# Nanobody variants against the molybdopterin synthase sulfur carrier subunit

The target was the molybdopterin synthase sulfur carrier subunit from Actinomycetes.

Target sequence: MSDAPAEPAGMQVTVRYFAAACAAAGAESETVVVPAGTTVAGLVDRLAVRGTRLATVLSRCSYLRGGIAVRDGATALRPGDTVDVLPPFAGG

Starting nanobody, numbered sequentially rather than by an antibody scheme: QVQLVESGGGMVQPGGSLRLSCAASGFTFSESLMSWVRRAPGKGPEWVSVISSAGDATSYADSVEGRFTISRDNAKNTLYLQMNSLKPEDTALYYCARWAIGESGTKVYWGQGTQVTVSS

The predicted pose of the binder on its target:
């Protein structure tokens, strides 16, 4: 009866924001704790719900996981992963 | 095929209320982040509100916080925006928006929008 329940399954991932995403997030990076099994899409959803300025930028971004382009948002994250948030650049 | 159909707009006096609806089809609504975006005359799009797939987390633009409430009914594949204390500056075409991450990054889907006009 004295044992605490097991800690909910969760993992830390690092999010790095570049260019306009950094400006919108107000930080160059952050650590986010997500449930085990969370996908890249799930992570992005959690970021977007934080604020509409960040959501605006994220709606046009691409993402890297561990330096590798994310081509399917259903890609699962692993503990300690780094996700890079890459907005498009206005180049003309 | 993704379809989003907004409704519930209309003409209302300042201080009034409206409730917008968005009927969604062609994707798994209950697993999608949803949002409302508005476009006022002569202005670019503004992301008004965002809601998580489960409906348990929301965010709002500063200009509408405390006045607008986003919600969803995943059993009916419907997104809502309750708009209270409406102001003339809320006049805009309001769109329901759905996101997807694919091979070319994020793509956003939205419908034709529903017009909200706030004037005395």
């Amino acid at each position: 009866m004295s044992d605490a329940p097991a800690e909910p399954a969760g993992m830390q991932v690092t999010v790095r924001y570049f260019a306009a995403a950094c400006a919108a997030a107000g930080a160059e990076s952050e650590t986010v704790v997500v449930p085990a099994g969370t996908t890249v899409a799930g992570l992005v959803d959690r970021l977007a719900v934080r604020g509409t300025r960040l959501a605006t930028v994220l709606s046009r971004c691409s993402y890297l996981r561990g330096g590798i382009a994310v081509r399917d948002g259903a890609t699962a994250l692993r503990p300690g992963d780094t996700v890079d948030v890459l907005p498009p650049f206005a180049g003309g | 095929q993704v379809q989003l159909v907004e409704s519930g707009g209309g003409m209302v006096q300042p201080g009034g209320s409206l409730r917008l609806s968005c009927a969604a089809s062609g994707f798994t609504f209950s697993e999608s982040l949803m949002s409302w975006v508005r476009r006022a005359p002569g202005k670019g799009p503004e992301w008004v509100s965002v809601i998580s797939s489960a409906g348990d987390a929301t965010s709002y633009a500063d200009s509408v916080e405390g006045r607008f409430t986003i919600s969803r009914d995943n059993a009916k594949n419907t997104l809502y925006l309750q708009m209270n204390s409406l102001k003339p500056e809320d006049t805009a075409l309001y769109y329901c928006a759905r996101w997807a991450i694919g091979e070319s990054g994020t793509k956003v889907y939205w419908g034709q929008g529903t017009q909200v006009t706030v004037s005395s």

All structures and binding outcomes here were computed predictions, not laboratory measurements.

## Design 1: I101→S/E103→Q

The starting nanobody served as the first template, the running best on which mutations were made. In its CDR3 loop, I101 lay against target V44, Y63 and G73, while I101 and E103 formed backbone-to-backbone hydrogen bonds with target G73 and R71, respectively. The double mutation was expected to reduce affinity.

No reliable binding pose emerged. Serine probably removed useful hydrophobic bulk, but that effect could not be separated from the loss of charge at 103.

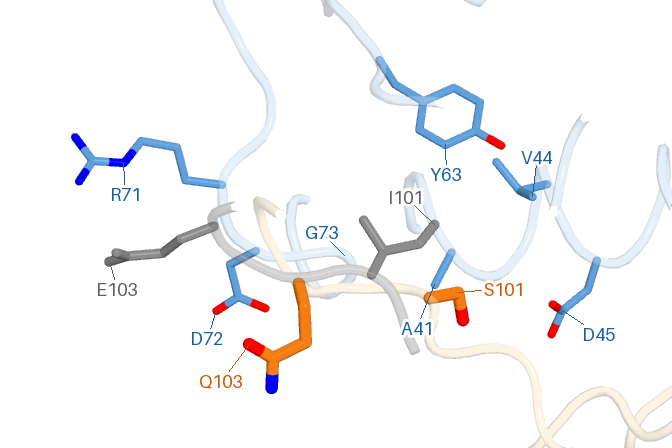
I101→S/E103→Q overlaid on the template's pose near target V44, Y63, R71 and G73, with old side chains gray, new ones orange and target residues blue. Here and below, any dashes link polar atoms that lie close in one sampled model; a bond that most other predictions lack is treated as absent in the text.

## Design 2: S59→D/W99→Y

Binder S59, in CDR2, hydrogen-bonded to the backbone of target V49. W99, in CDR3, rested on target A48, A55 and the target's own S59. Changing both was predicted to be harmful.

The nanobody could not be placed with confidence. Aspartate cannot normally donate a side-chain hydrogen bond as serine does, which offered one explanation, although this design isolated neither mutation.

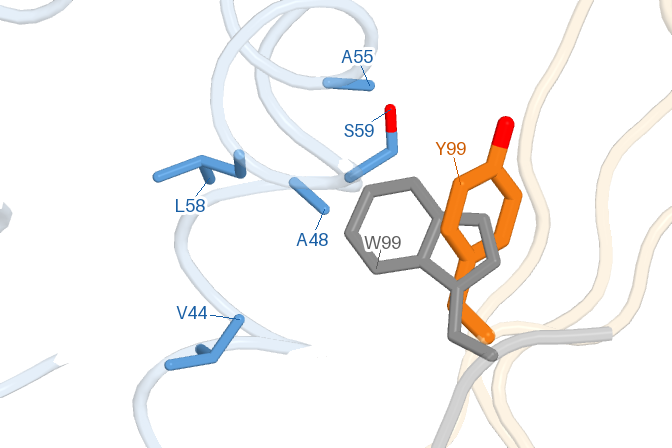
W99→Y overlaid on the template's pose near target V44, A48, A55, L58 and S59.

## Design 3: I101→T

Threonine replaced the isoleucine that met target V44, Y63 and G73. This single mutation was expected to reduce affinity.

The resulting pose was uncertain. Threonine keeps isoleucine's branching near the backbone but is shorter and polar, so this patch seemed to need a larger nonpolar surface.

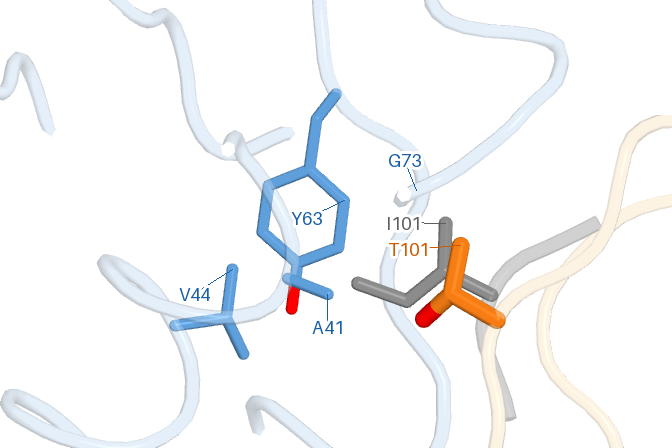
I101→T overlaid on the template's pose near target A41, V44, Y63 and G73.

## Design 4: W99→L

Binder W99, which covered the helical target residues A48, A55 and S59, became leucine. The exchange was predicted to be harmful.

It gave no dependable complex. Because leucine is also hydrophobic, the likely loss was the reach and flat face of an aromatic ring, which can lie across small side chains on a helix.

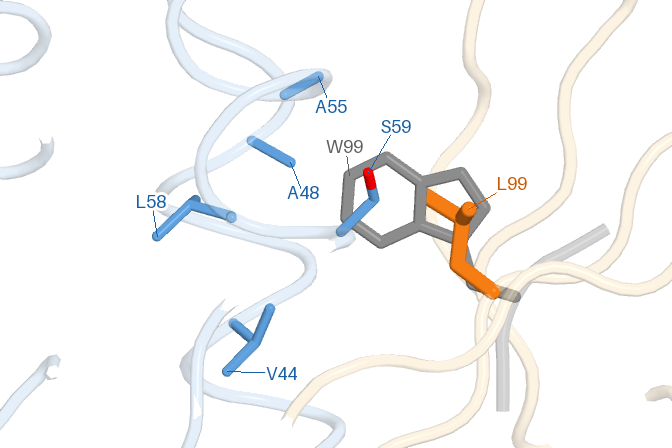
W99→L beside target V44, A48, A55, L58 and S59.

## Design 5: A57→E

In CDR2, the small A57 touched target V49. Glutamate in its place was expected to lower affinity.

The binding geometry was left unresolved. A long, charged side chain probably fitted poorly beside valine, which offers nothing to replace the water that a carboxylate sheds on burial.

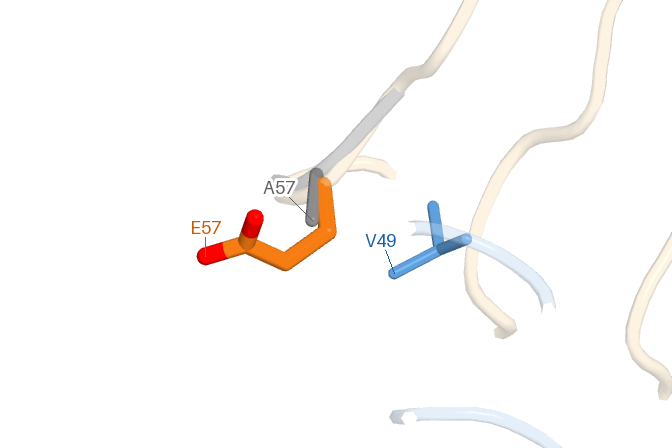
A57→E overlaid on the template's pose beside target V49.

## Design 6: L33→D

L33, in CDR1, leaned against target D45. Turning it into aspartate was predicted to be harmful.

No convincing pose was found. The mutation would have put two negative charges close together while shrinking the packing surface, and either effect could have contributed.

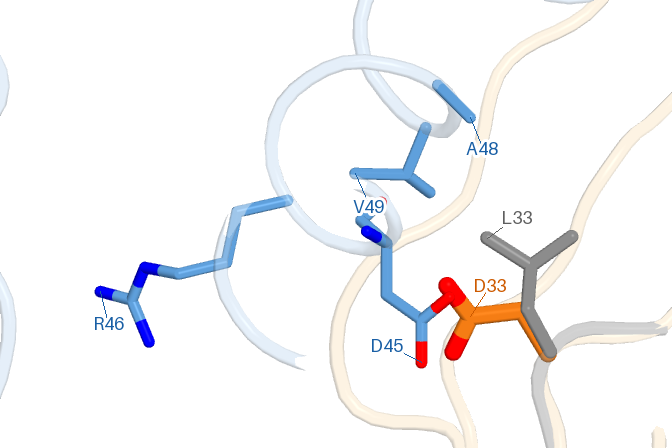
L33→D overlaid on the template's pose near target D45, R46, A48 and V49.

## Design 7: T58→A

T58, in CDR2, only grazed target V49. Trimming it to alanine was expected to enhance affinity, and this design became the template.

A58 remained just as peripheral, but binder L33 gained contact with target A48. The benefit may therefore have been indirect, perhaps a small shift in how the loops settled. Contacts at 58 itself did not explain it.

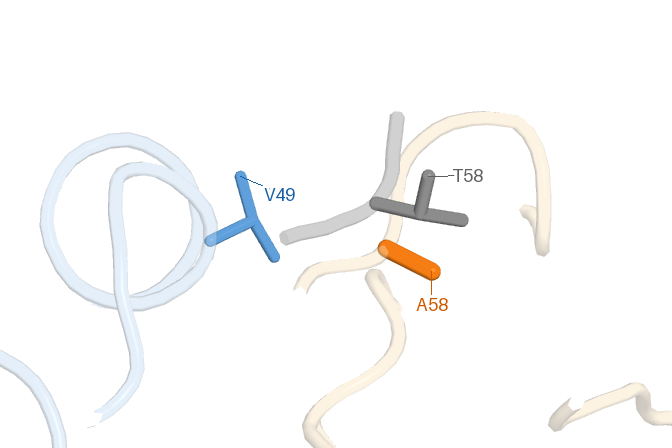
T58→A beside target V49.

## Design 8: T106→D

In the new template, T106 of CDR3 sat against target S59 and hydrogen-bonded to the backbone of target L58 and C61. Its own backbone also paired with C61. Aspartate here was predicted to be very harmful.

The nanobody lost its well-defined placement. Threonine's hydroxyl probably donated to backbone carbonyl oxygens, whereas a carboxylate would have set one acceptor against another.

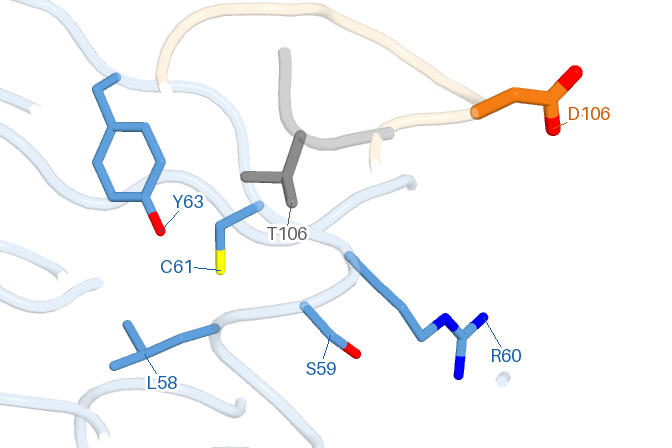
T106→D overlaid on the template's pose near target L58, S59, R60 and C61.

## Design 9: W99→Y

Binder W99 now contacted target A48, A55, L58 and S59. Tyrosine, introduced alone this time, was predicted to be helpful and was carried forward with T58→A.

Y99 lay against target V44 and S59. Binder L33 gained a backbone hydrogen bond to target D45 and contact with V49, and binder S59 gained a bond to the backbone of target R50. Binder E103 lost a salt bridge with target R71.

The smaller ring may have let CDR1 and CDR2 settle closer. The result also cast suspicion on S59→D in design 2, although the templates differed.

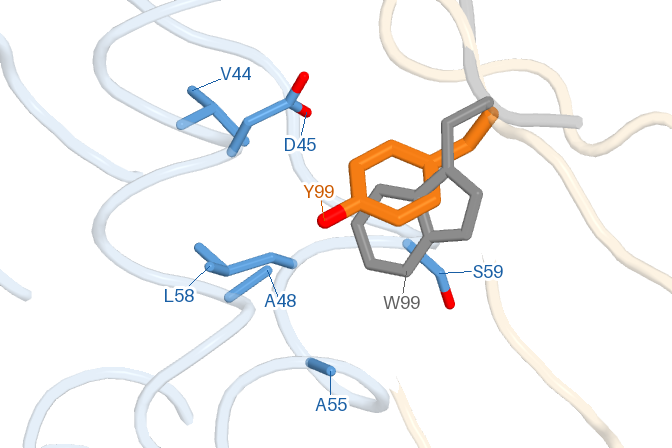
W99→Y among target V44, D45, A48, A55, L58 and S59.

## Design 10: S59→D/E103→Q

Binder S59 touched target G51 and hydrogen-bonded to the backbone of V49, R50 and G51, while binder E103 paired its backbone with that of target R71. Together, the mutations were expected to reduce affinity sharply.

No trustworthy pose remained. Glutamine could in principle have kept a backbone bond, making aspartate's inability to replace the serine hydroxyl the likelier cause. Neither mutation was tested alone, however.

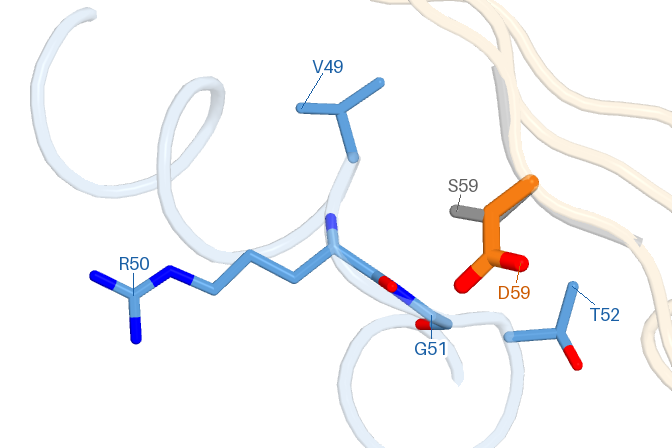
S59→D overlaid on the template's pose near target V49, R50, G51 and T52.

## Design 11: A57→G

Binder A57 made only glancing contact with target V49 in this template. Removing its methyl group was predicted to be harmful.

G57 still brushed V49. Binder V50 gained contact with target A48 and A55, and binder S53 gained a backbone hydrogen bond to target D45, but L33 lost its bond to D45 and its packing against V49. Glycine may have loosened CDR2, and the new contacts apparently did not repay the cost.

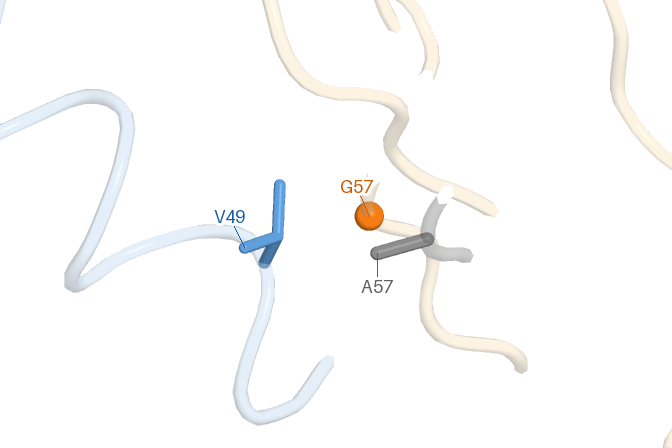
A57→G beside target V49.

## Design 12: S59→N

Asparagine replaced binder S59, the serine bonded to the target backbone from V49 to G51. A large reduction in affinity was expected.

The complex could not be modelled confidently. Asparagine is neutral and can donate hydrogen bonds, so polarity alone seemed insufficient. The short reach of serine probably suited this tight spot at the end of a target helix.

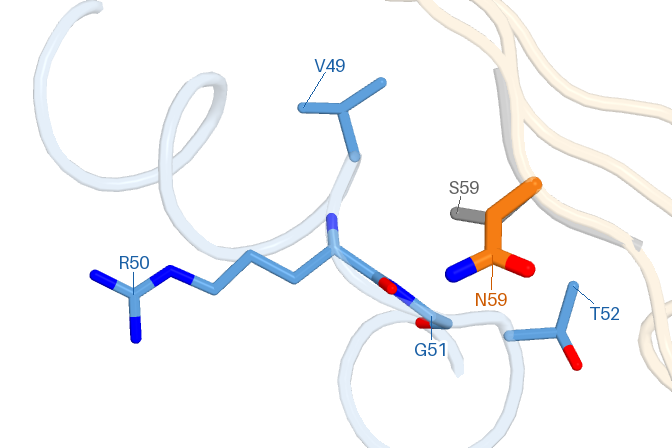
S59→N overlaid on the template's pose near target V49, R50, G51 and T52.

## Design 13: S32→D

S32, in CDR1, sat at the edge of the interface, just within reach of target D45. Aspartate there was predicted to be strongly harmful.

There was no reliable pose to inspect, but repulsion from D45 was plausible, as in design 6. Charges act over a distance, so even a lightly touching position can be sensitive to them.

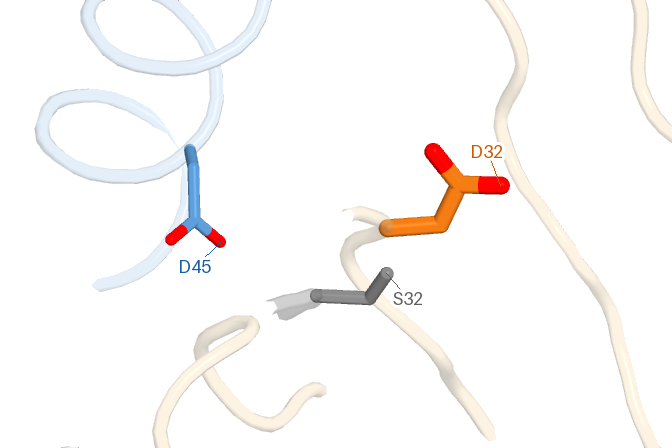
S32→D beside target D45.

## Design 14: Y99→F/E103→D

Binder Y99 rested on target V44 and S59, and E103 shared a backbone hydrogen bond with target R71. Removing the ring's hydroxyl and shortening the acid was expected to enhance affinity, so both mutations entered the template.

F99 contacted target A48 and S59, while D103 kept the backbone bond to R71. A wholly nonpolar ring may have suited the helical surface better, but the gain could not be assigned to either mutation alone.

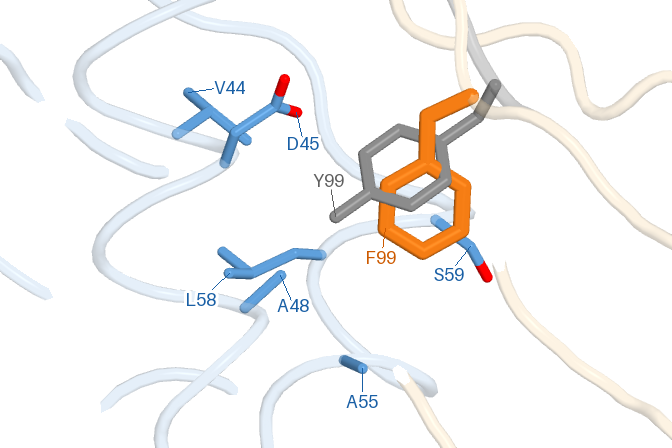
Y99→F among target V44, D45, A48, A55, L58 and S59.

## Design 15: S52→T

S52, in CDR2, lightly touched target V49. Threonine, which adds one methyl group, was predicted to be very harmful.

The nanobody's position became uncertain. The slight original contact did not explain so large an effect, though a branched side chain might have crowded the loop or altered its shape.

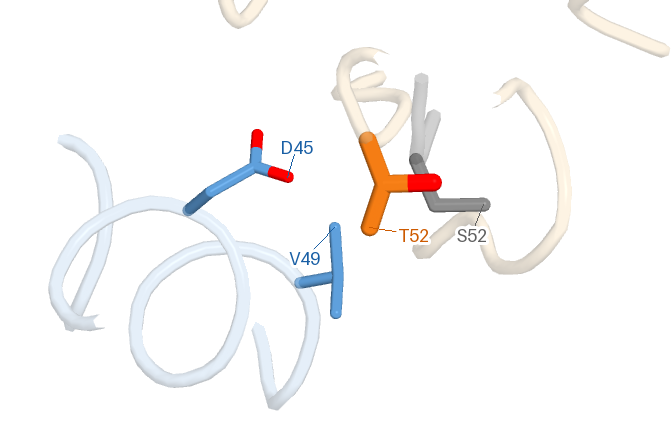
S52→T near target D45 and V49.

## Design 16: I51→L

The neighboring binder residue, I51, also had only marginal contact with target V49. Leucine was predicted to be harmless but no better, and the template kept isoleucine.

L51 skimmed V49 in the same way. A hydrophobic residue of equal size presumably filled much the same structural role.

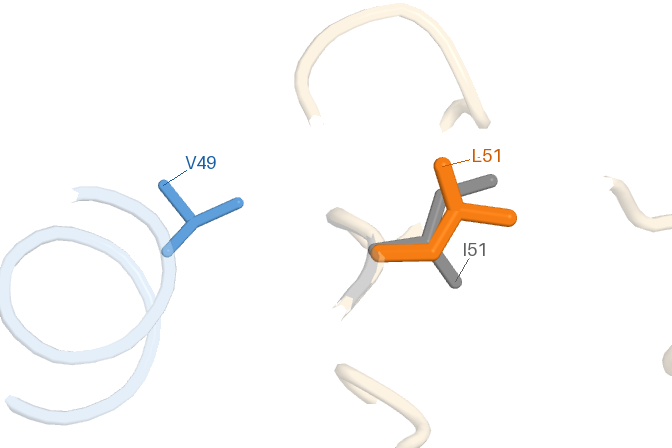
I51→L beside target V49.

## Design 17: I101→Q

Binder I101 now nestled among target V40, V44, Y63 and G73, retaining its backbone bond to G73. Glutamine was expected to reduce affinity greatly.

No credible pose resulted. As with serine and threonine earlier, a polar group seemed poorly matched to a patch lined by valines and a tyrosine ring, and greater length did not compensate.

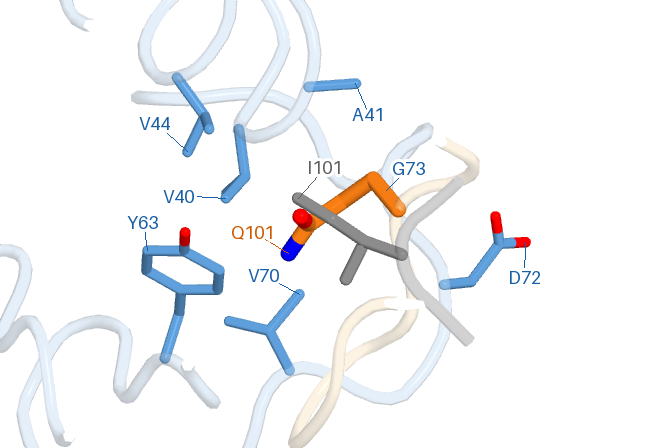
I101→Q overlaid on the template's pose near target V40, V44, Y63 and G73.

## Design 18: V50→R/S59→Q

Binder V50 pressed against target V49, and binder S59 bonded to the target backbone from V49 to G51. Enlarging both was predicted to be highly harmful.

The chains found no well-defined arrangement. Arginine may have crowded a nonpolar contact, and glutamine may have overshot the backbone that serine reached. Their separate effects remained unknown.

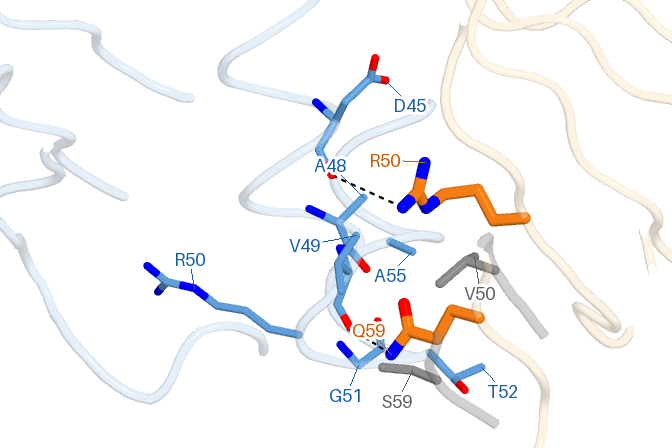
V50→R/S59→Q near target A48, V49, R50, G51 and T52.

## Design 19: I101→D/G102→Y

Binder I101 occupied the patch formed by target V40, V44, Y63 and G73, while G102 brushed target V70, R71 and D72. This pair of mutations was expected to cause a steep drop in affinity.

The pose was again unreliable. Burying a charge at 101 was probably costly, and tyrosine may have lacked room where glycine had fitted, but the two could not be disentangled.

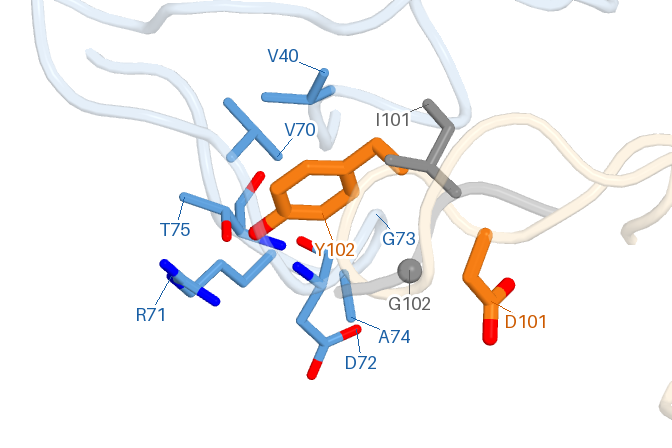
I101→D/G102→Y overlaid on the template's pose near target V40, V70, R71, D72 and G73.

## The final design and what the target favored

Design 14 was the best overall, differing from the start by T58→A/W99→F/E103→D. It was expected to enhance affinity greatly over the starting nanobody, although its interface was modelled with only moderate confidence.

Final sequence: QVQLVESGGGMVQPGGSLRLSCAASGFTFSESLMSWVRRAPGKGPEWVSVISSAGDAASYADSVEGRFTISRDNAKNTLYLQMNSLKPEDTALYYCARFAIGDSGTKVYWGQGTQVTVSS

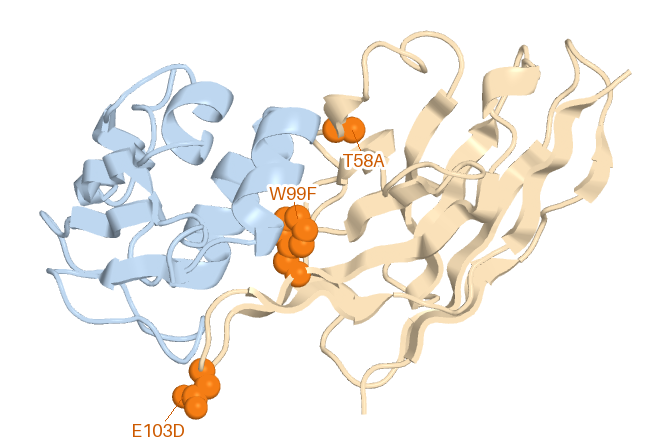
The whole final complex, with the target pale blue, the binder pale orange and side chains that differ from the start shown as orange spheres.

In CDR3, the predictions favored hydrophobic isoleucine at 101 against target V40, V44 and Y63, and an aromatic ring at 99 over target A48 and S59. Tyrosine did better than tryptophan, and phenylalanine paired with D103 did best. Binder residues 101, 103 and 106 anchored the loop through backbone bonds to target G73, R71 and C61, reinforced by the hydroxyl of T106.

Elsewhere, they favored a small hydroxyl at binder 59 to meet the target backbone from V49 to G51, alanine at 58, and nonpolar L33, V50 and A57 around target V49. Binder W47 and V108 also lay against target S59, with W47 reaching T56, but neither was varied.

The predictions argued against polar residues at binder 101, leucine at 99, aspartate at 106, and acids at 32 or 33 near target D45. They also disfavored glycine at 57 and the larger side chains tried at 52, 57 and 59, suggesting that this target suited a compact CDR2 that held its shape.